# Side-chain edits in a minibinder against a bacterial dinitrogenase cofactor biosynthesis domain

The target is a bacterial protein containing a dinitrogenase iron-molybdenum cofactor biosynthesis domain, and the sequence used may cover only one domain of it.

Target sequence: MLIACATDNGTEFCIRHFGDAIYYDIYEIDSNSIVFINRIENTTEEEKKHADPNKAKGILSILKKENINIAITKVFGPNIKRISKKLLPVISENILIEESLNELQKNYDLLLNILSKSNHSYFDLLSNKEVILNE

The starting design is a 71-residue minibinder: MWRRFPIPNLRAEGGRLRLALLQPAGDPALEEAFRRIARRARTRREALRAARAYLRRVGREDQPFMILPAN

This is the structural model for those sequences.
């Protein structure tokens, strides 16, 4: 499963809302491994001048197009319901990416089950529980 | 006071990635094997395969590990 970490520095989650991060660091999680794959940059002002006609899609469309299953950060903001329609949000109270991914990996089988059901939900990493989002 | 040598950054990828054991068992043989893998693997994919192959060989497929950006 592919996981996007919202971050400005690669070490800590961005503490602003999910869409405001400078980078989205992509990891692949398996039953016993976590592997950094690549970094997706949020668009810059300079790139916006020469951007793809679809620049208004926002980061969610980019992540969905790249087959990202999970987005993890500390704060999603008021758009968490919209985000949950495209991928599984994971809320991490711990801002350290390495520690949070280690904890998330312990829930690998549970996460596979949640993803297979396509519920509109988020996963709370502190409690290790899926929380259903009502429409 | 005796000290363990850390697992060095992967020689591959210009040292920009590191191999880390998660929830370590305090097993010196496992740590030494991962140090060897970090020095010898030519790619991230080779490091992943070597780590998995070693863990299977020693019956420790339950040992979690990461390949992640180095500081």

The site comprises the target's strand residues Y27, D30 and S33 to I37, its loop residues S31 and N32, and its helical residues E98, N102 and Q105. At the outset, the binder's third strand pairs with target N32, I34 and F36 through backbone hydrogen bonds, and its second helix lies alongside.

All structures and outcomes here come from prediction, so they are presumably fair estimates but are not measurements. Each variant is made from and compared with the current lead, initially the starting design. Target residues are identified as such, and all others belong to the binder.

## 1. E61S

E61S is predicted to be neutral and is not kept. This loop position hydrogen-bonds to target N32 through its backbone, which serine can do as well as glutamate.

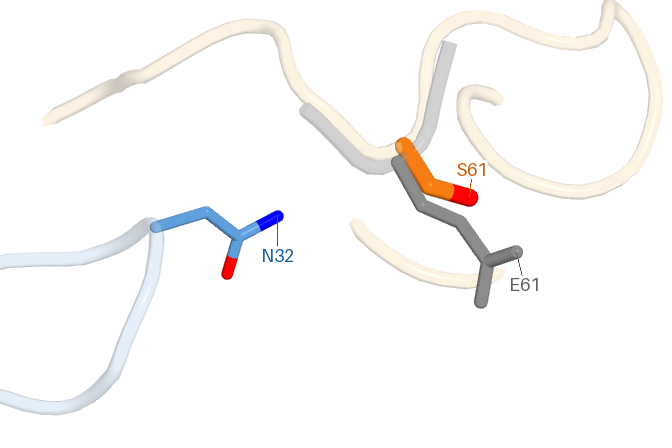
E61S beside target N32, with the old side chain in gray, the new one in orange and the target in blue. In every panel, a dashed line is a polar contact in that particular model; only those that persist from model to model count as bonds in the text.

## 2. R52K

R52K is computed to be favorable and becomes the current lead. Both residues reach from the second helix to form a salt bridge with target D30, but lysine moves the accompanying hydrogen bond from target S33 to N32. The shorter cation may fit this polar turn better.

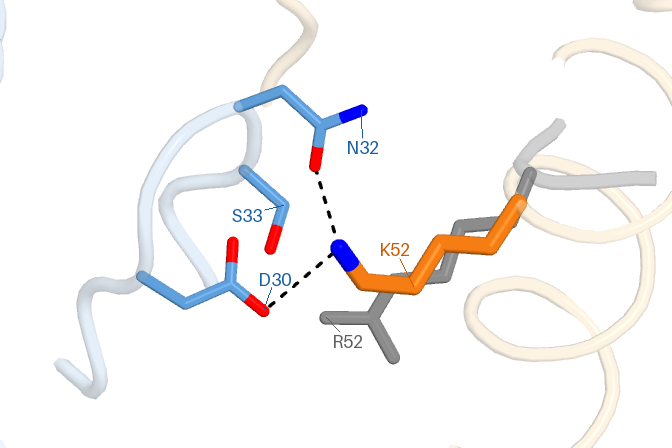
R52K with target D30, N32 and S33.

## 3. F65Q

With F65Q, the binder is far less likely to bind, by the model. In the third strand, F65 pairs with target N32 and I34 while resting against N32 and S33, whereas the variant cannot be placed reliably. Glutamine has the same backbone groups, so the ring probably helps hold the strand in position.

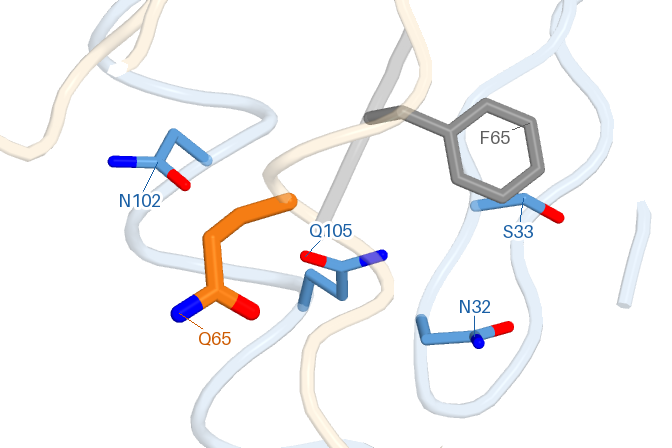
F65Q laid onto the earlier pose, with target N32, S33, N102 and Q105.

## 4. W2Y, L22V and P64N

Together, W2Y, L22V and P64N are predicted to boost binding, and all enter the current lead. In the first strand, W2 only grazes the target helix, while Y2 lies against target E98 and hydrogen-bonds to it, as a phenolic hydroxyl readily can. V22, in the second strand, largely gives up leucine's contact with target N102, and loop position 64 remains peripheral. The tyrosine is a plausible contributor, but its effect is not isolated.

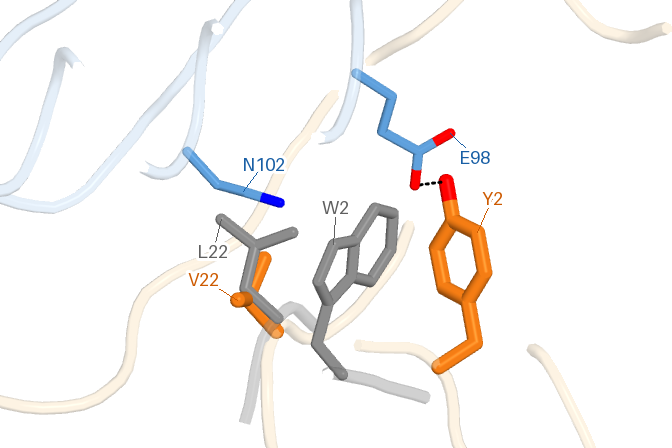
W2Y and L22V with target E98 and N102, the old binder laid onto the new pose.

## 5. L48F

L48F is predicted to be deleterious and is set aside. Either side chain extends from the second helix to cover target V35. Elsewhere, the Q63 backbone gains a hydrogen bond to target N32 and N64 gains one to target Q105, while F65 loses its packing against target N32. These mixed changes do not clearly explain the decline.

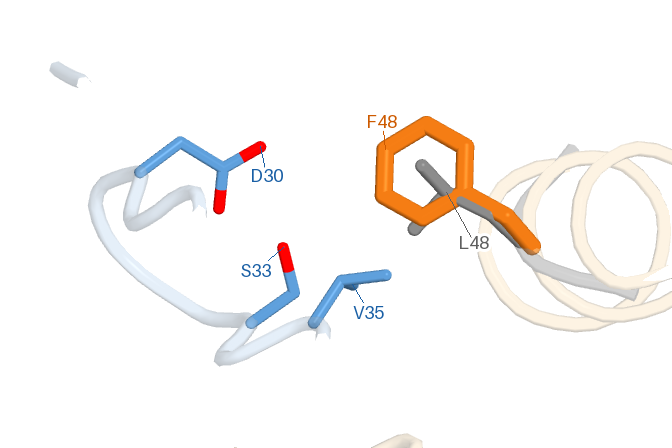
L48F with target D30, S33 and V35.

## 6. Y2K, L48S, K52L and F65S

The combination of Y2K, L48S, K52L and F65S is computed to be strongly unfavorable. No dependable pose emerges. The edits remove the hydroxyl directed at target E98, the hydrophobic cover on target V35, the charge paired with target D30 and the third strand's aromatic ring. Any of these could matter.

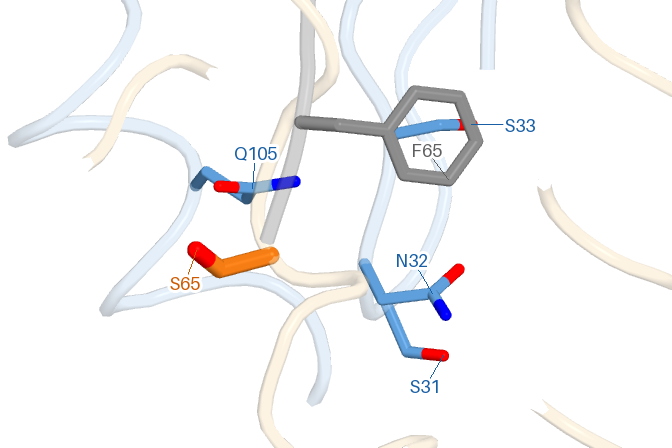
F65S laid onto the earlier pose, with target S31, N32, S33 and Q105.

## 7. P69A

P69A is predicted to diminish binding, so proline stays. At this end of the third strand, proline sits against target Y27 and F36, but alanine reaches only F36. Proline's ring often stacks well on aromatic faces, and a methyl group probably covers too little of this patch.

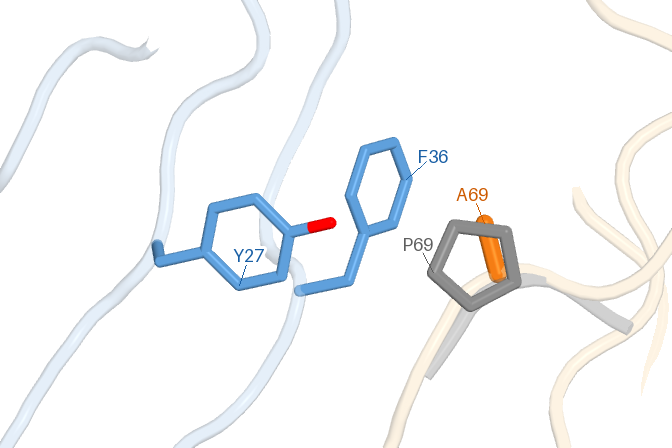
P69A with target Y27 and F36.

## 8. N64Q

N64Q leaves the binder about as likely to bind, by the model, and is not adopted. Asparagine only skims target S31, N32 and Q105, whereas the longer glutamine lies against Q105 and hydrogen-bonds to it. An exposed hydrogen bond may gain little over the bonds to water that it replaces.

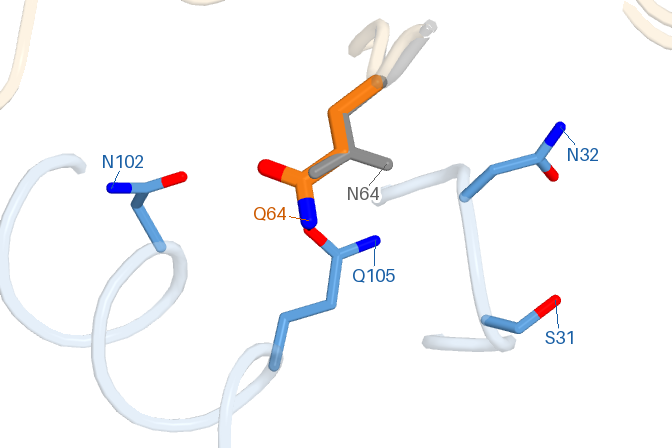
N64Q with target S31, N32, N102 and Q105.

## 9. L17P, V22L, L48F and E61L

L17P, V22L, L48F and E61L are jointly predicted to be beneficial, and this variant becomes the current lead. Loop residue P17 settles against target F36, which leucine scarcely reaches. The restored L22 brushes target E98, F48 covers target V35, and L61 keeps the backbone bond to target N32.

Nearby, the Q63 backbone bonds to target N32, and N64 bonds to target Q105 and the S33 backbone. Y2 and F65 lose their packing against target E98 and N32, respectively. Since L48F alone is unfavorable, either its companions outweigh it or they change how it fits.

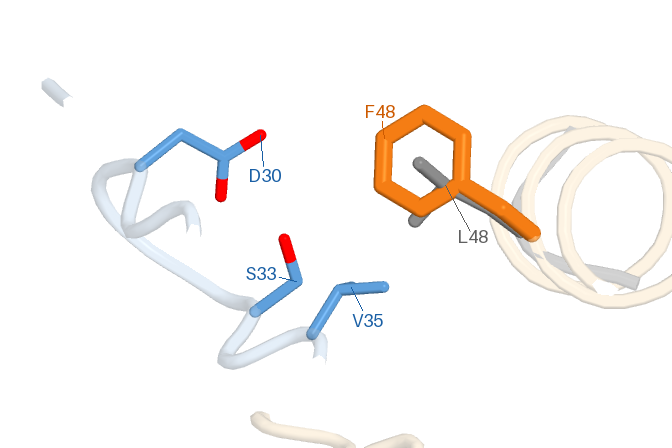
L48F with target D30, S33 and V35.

## 10. N64H

N64H is computed to be unfavorable and is dropped. Histidine keeps the contact with target N32 and the hydrogen bond to target Q105, but loses the bond to the target S33 backbone. The salt bridge that R4 makes with target E98 in the current lead also disappears. A compact amide seems to suit this turn better than an imidazole ring.

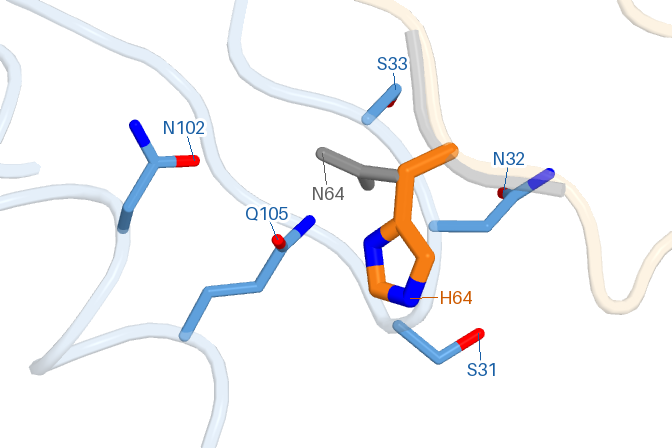
N64H with target S31, N32, S33, N102 and Q105.

## 11. I67T

I67T is predicted to diminish binding sharply. In the middle of the third strand, I67 pairs with the backbone of target I34 and F36 and lies against V35. With threonine, the binder's placement becomes uncertain. Threonine retains the β-branching that suits strands, so its polar hydroxyl or smaller size is the likely problem.

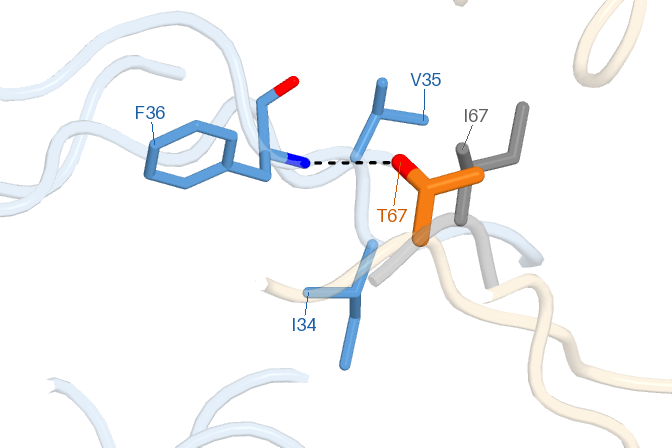
I67T with target I34, V35 and F36.

## 12. R4L

R4L is predicted to be highly deleterious. Arginine in the first strand forms a salt bridge with target E98, while leucine makes no lasting contact. The binder shifts, losing P17's contact with target F36, R44's bond to the target I37 backbone and K52's salt bridge with target D30. R4 may therefore help orient the whole binder.

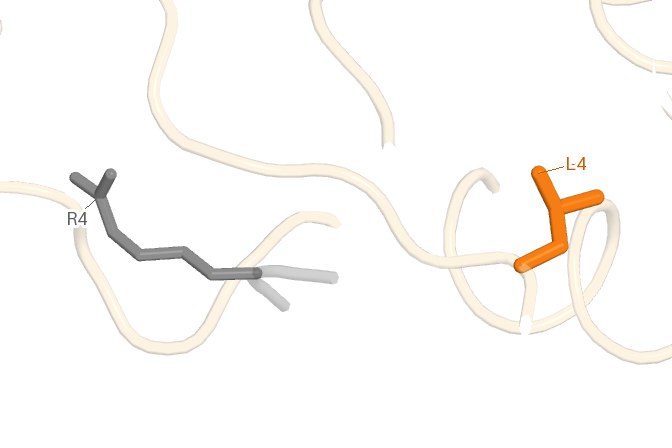
R4L, with the old binder laid onto the new pose and no target residue near enough to draw.

## 13. R4D, R44Y and F48R

With R4D, R44Y and F48R, the binder is less likely to bind, by the model. Aspartate cannot replace the salt bridge to target E98. In the second helix, Y44 contacts target F36 in place of V35 and I37, while R48 still lies on V35. Y2 gains a hydrogen bond to target E98, P69 replaces L68 against target Y27, and P17 leaves target F36. The new contacts may cushion the losses, but the current lead stands.

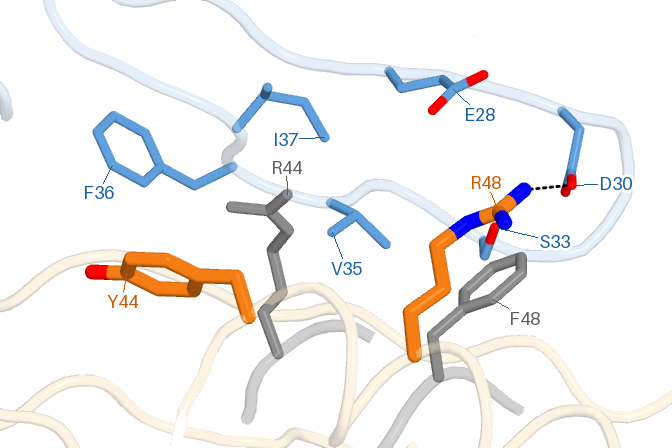
R44Y and F48R with target E28, D30, S33, V35, F36 and I37.

## 14. R44Y

On its own, R44Y is computed to be very unfavorable. Arginine lays its aliphatic stem across target V35 and I37 and hydrogen-bonds to the I37 backbone. Tyrosine only brushes target V35 and F36, and the binder moves. A rigid ring apparently cannot fill both roles, although the milder loss in variant 13 suggests that the cost depends on other positions.

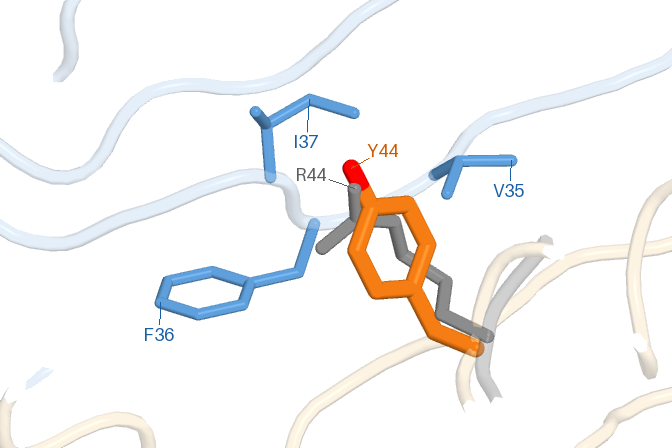
R44Y with target V35, F36 and I37.

## 15. E13A, R44P and N64P

A large drop in binding is predicted for E13A, R44P and N64P together. Loop position 13 has no persistent target contact before or after. P44 loses arginine's hold on target V35 and I37 and may distort the helix. P64 gives up asparagine's hydrogen bonds and only grazes target N32. The prolines are the likelier causes, though their effects cannot be separated.

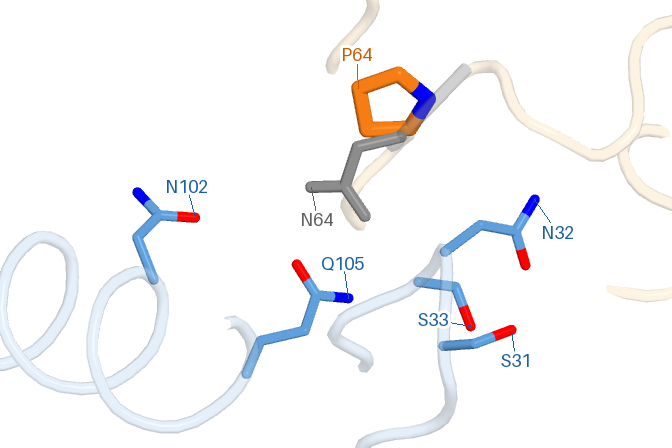
N64P with target S31, N32, S33, N102 and Q105.

## 16. R4D, L55S and N64S

R4D, L55S and N64S make the binder much less likely to bind, by the model. The predicted placement is unreliable. D4 puts a like charge where arginine pairs with target E98, and S64 may be too short to bridge target S33 and Q105. L55, in the second helix, hardly meets target N32, so serine there might act through the binder's own fold.

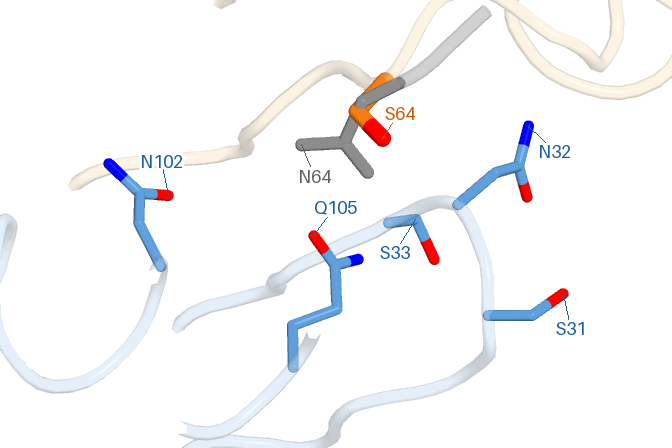
N64S with target S31, N32, S33, N102 and Q105.

## 17. Q63T, N64Y, F65Y and I67W

The set Q63T, N64Y, F65Y and I67W is predicted to be severely deleterious. These positions span the loop and strand that hydrogen-bond along target N32 to F36, and the variant finds no convincing pose. Bulkier side chains could crowd that pairing, but no single edit can be blamed.

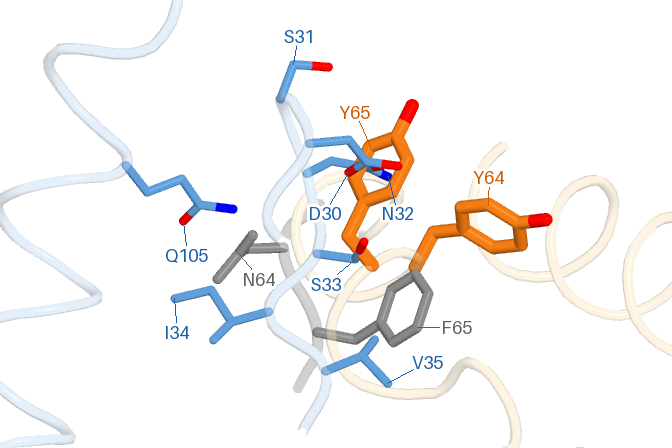
F65Y and N64Y laid onto the earlier pose, with target D30 to V35 and Q105.

## 18. L55F

L55F is computed to be markedly unfavorable. Leucine has only a glancing contact with target N32, yet phenylalanine leaves the complex without a well-defined pose. The contacts do not explain this, though the ring might disturb packing within the binder.

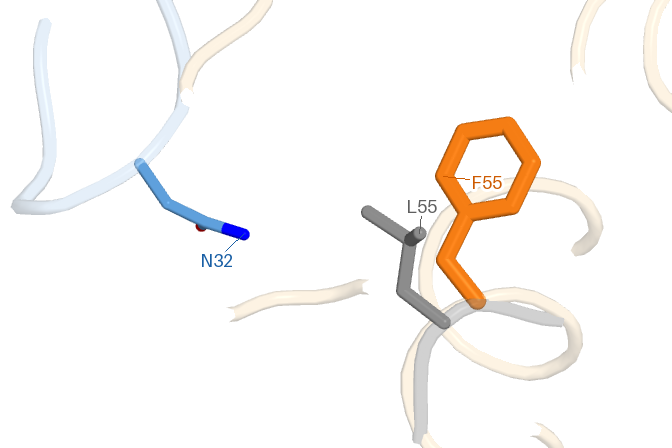
L55F laid onto the earlier pose, with target N32.

## 19. K52R, L61P and I67V

K52R, L61P and I67V are predicted to diminish binding greatly, and the current lead is retained. R52 hydrogen-bonds to target N32 but lacks the salt bridge to D30, and P61 loses the backbone bond to target N32. V67 preserves isoleucine's strand pairing and its contact with target V35.

The binder shifts: R18 replaces R4 at target E98, L22 meets target N102, P17 leaves target F36, and R44 trades target V35 for F36. The changes at 52 and 61 are plausible causes, but valine is not tested alone.

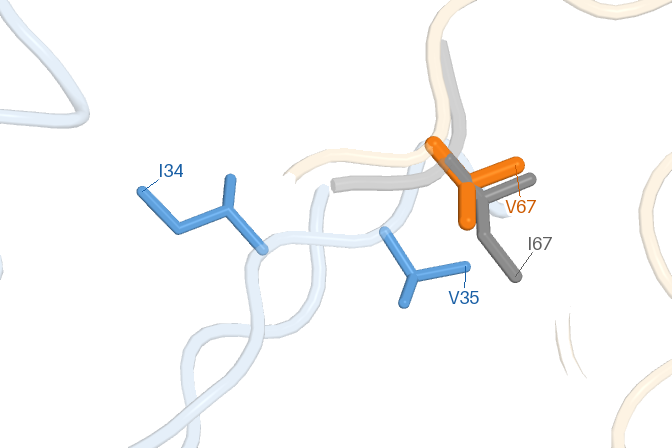
I67V with target I34 and V35.

## The resulting design

The best design overall is variant 9: MYRRFPIPNLRAEGGRPRLALLQPAGDPALEEAFRRIARRARTRREAFRAAKAYLRRVGRLDQNFMILPAN

It carries W2Y, L17P, L48F, R52K, E61L and P64N. Its interface is modelled with confidence, and it is far more likely to bind than the starting design, by the model.

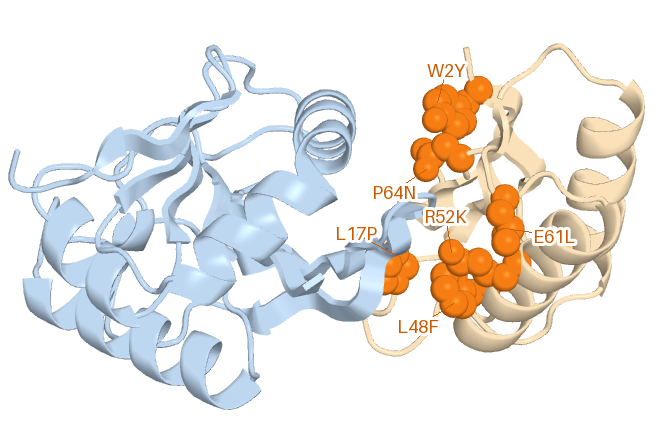
The final complex, with the target in pale blue, the binder in pale orange and side chains that differ from the start as orange spheres.

## What the target asks of a binder

The predictions favor a strand paired with target N32, I34 and F36, carrying phenylalanine at 65 and isoleucine at 67. M66 and L68 add nonpolar contacts, although neither is varied. Proline at 69 suits the aromatic patch around target F36, which P17 also contacts. Position 48 covers target V35, with phenylalanine succeeding only alongside other edits.

Around this core, the predictions favor arginine at 4 for target E98, lysine at 52 for target D30, and arginine at 44 along target V35 and I37. An amide suits position 64, beside target N32 and Q105.

They argue against polar replacements at 65 or 67, removal of the flanking positive charges, and added bulk at 55 or 64. A new hydrogen bond alone does not ensure a predicted gain, and several large losses come with a shifted or uncertain pose.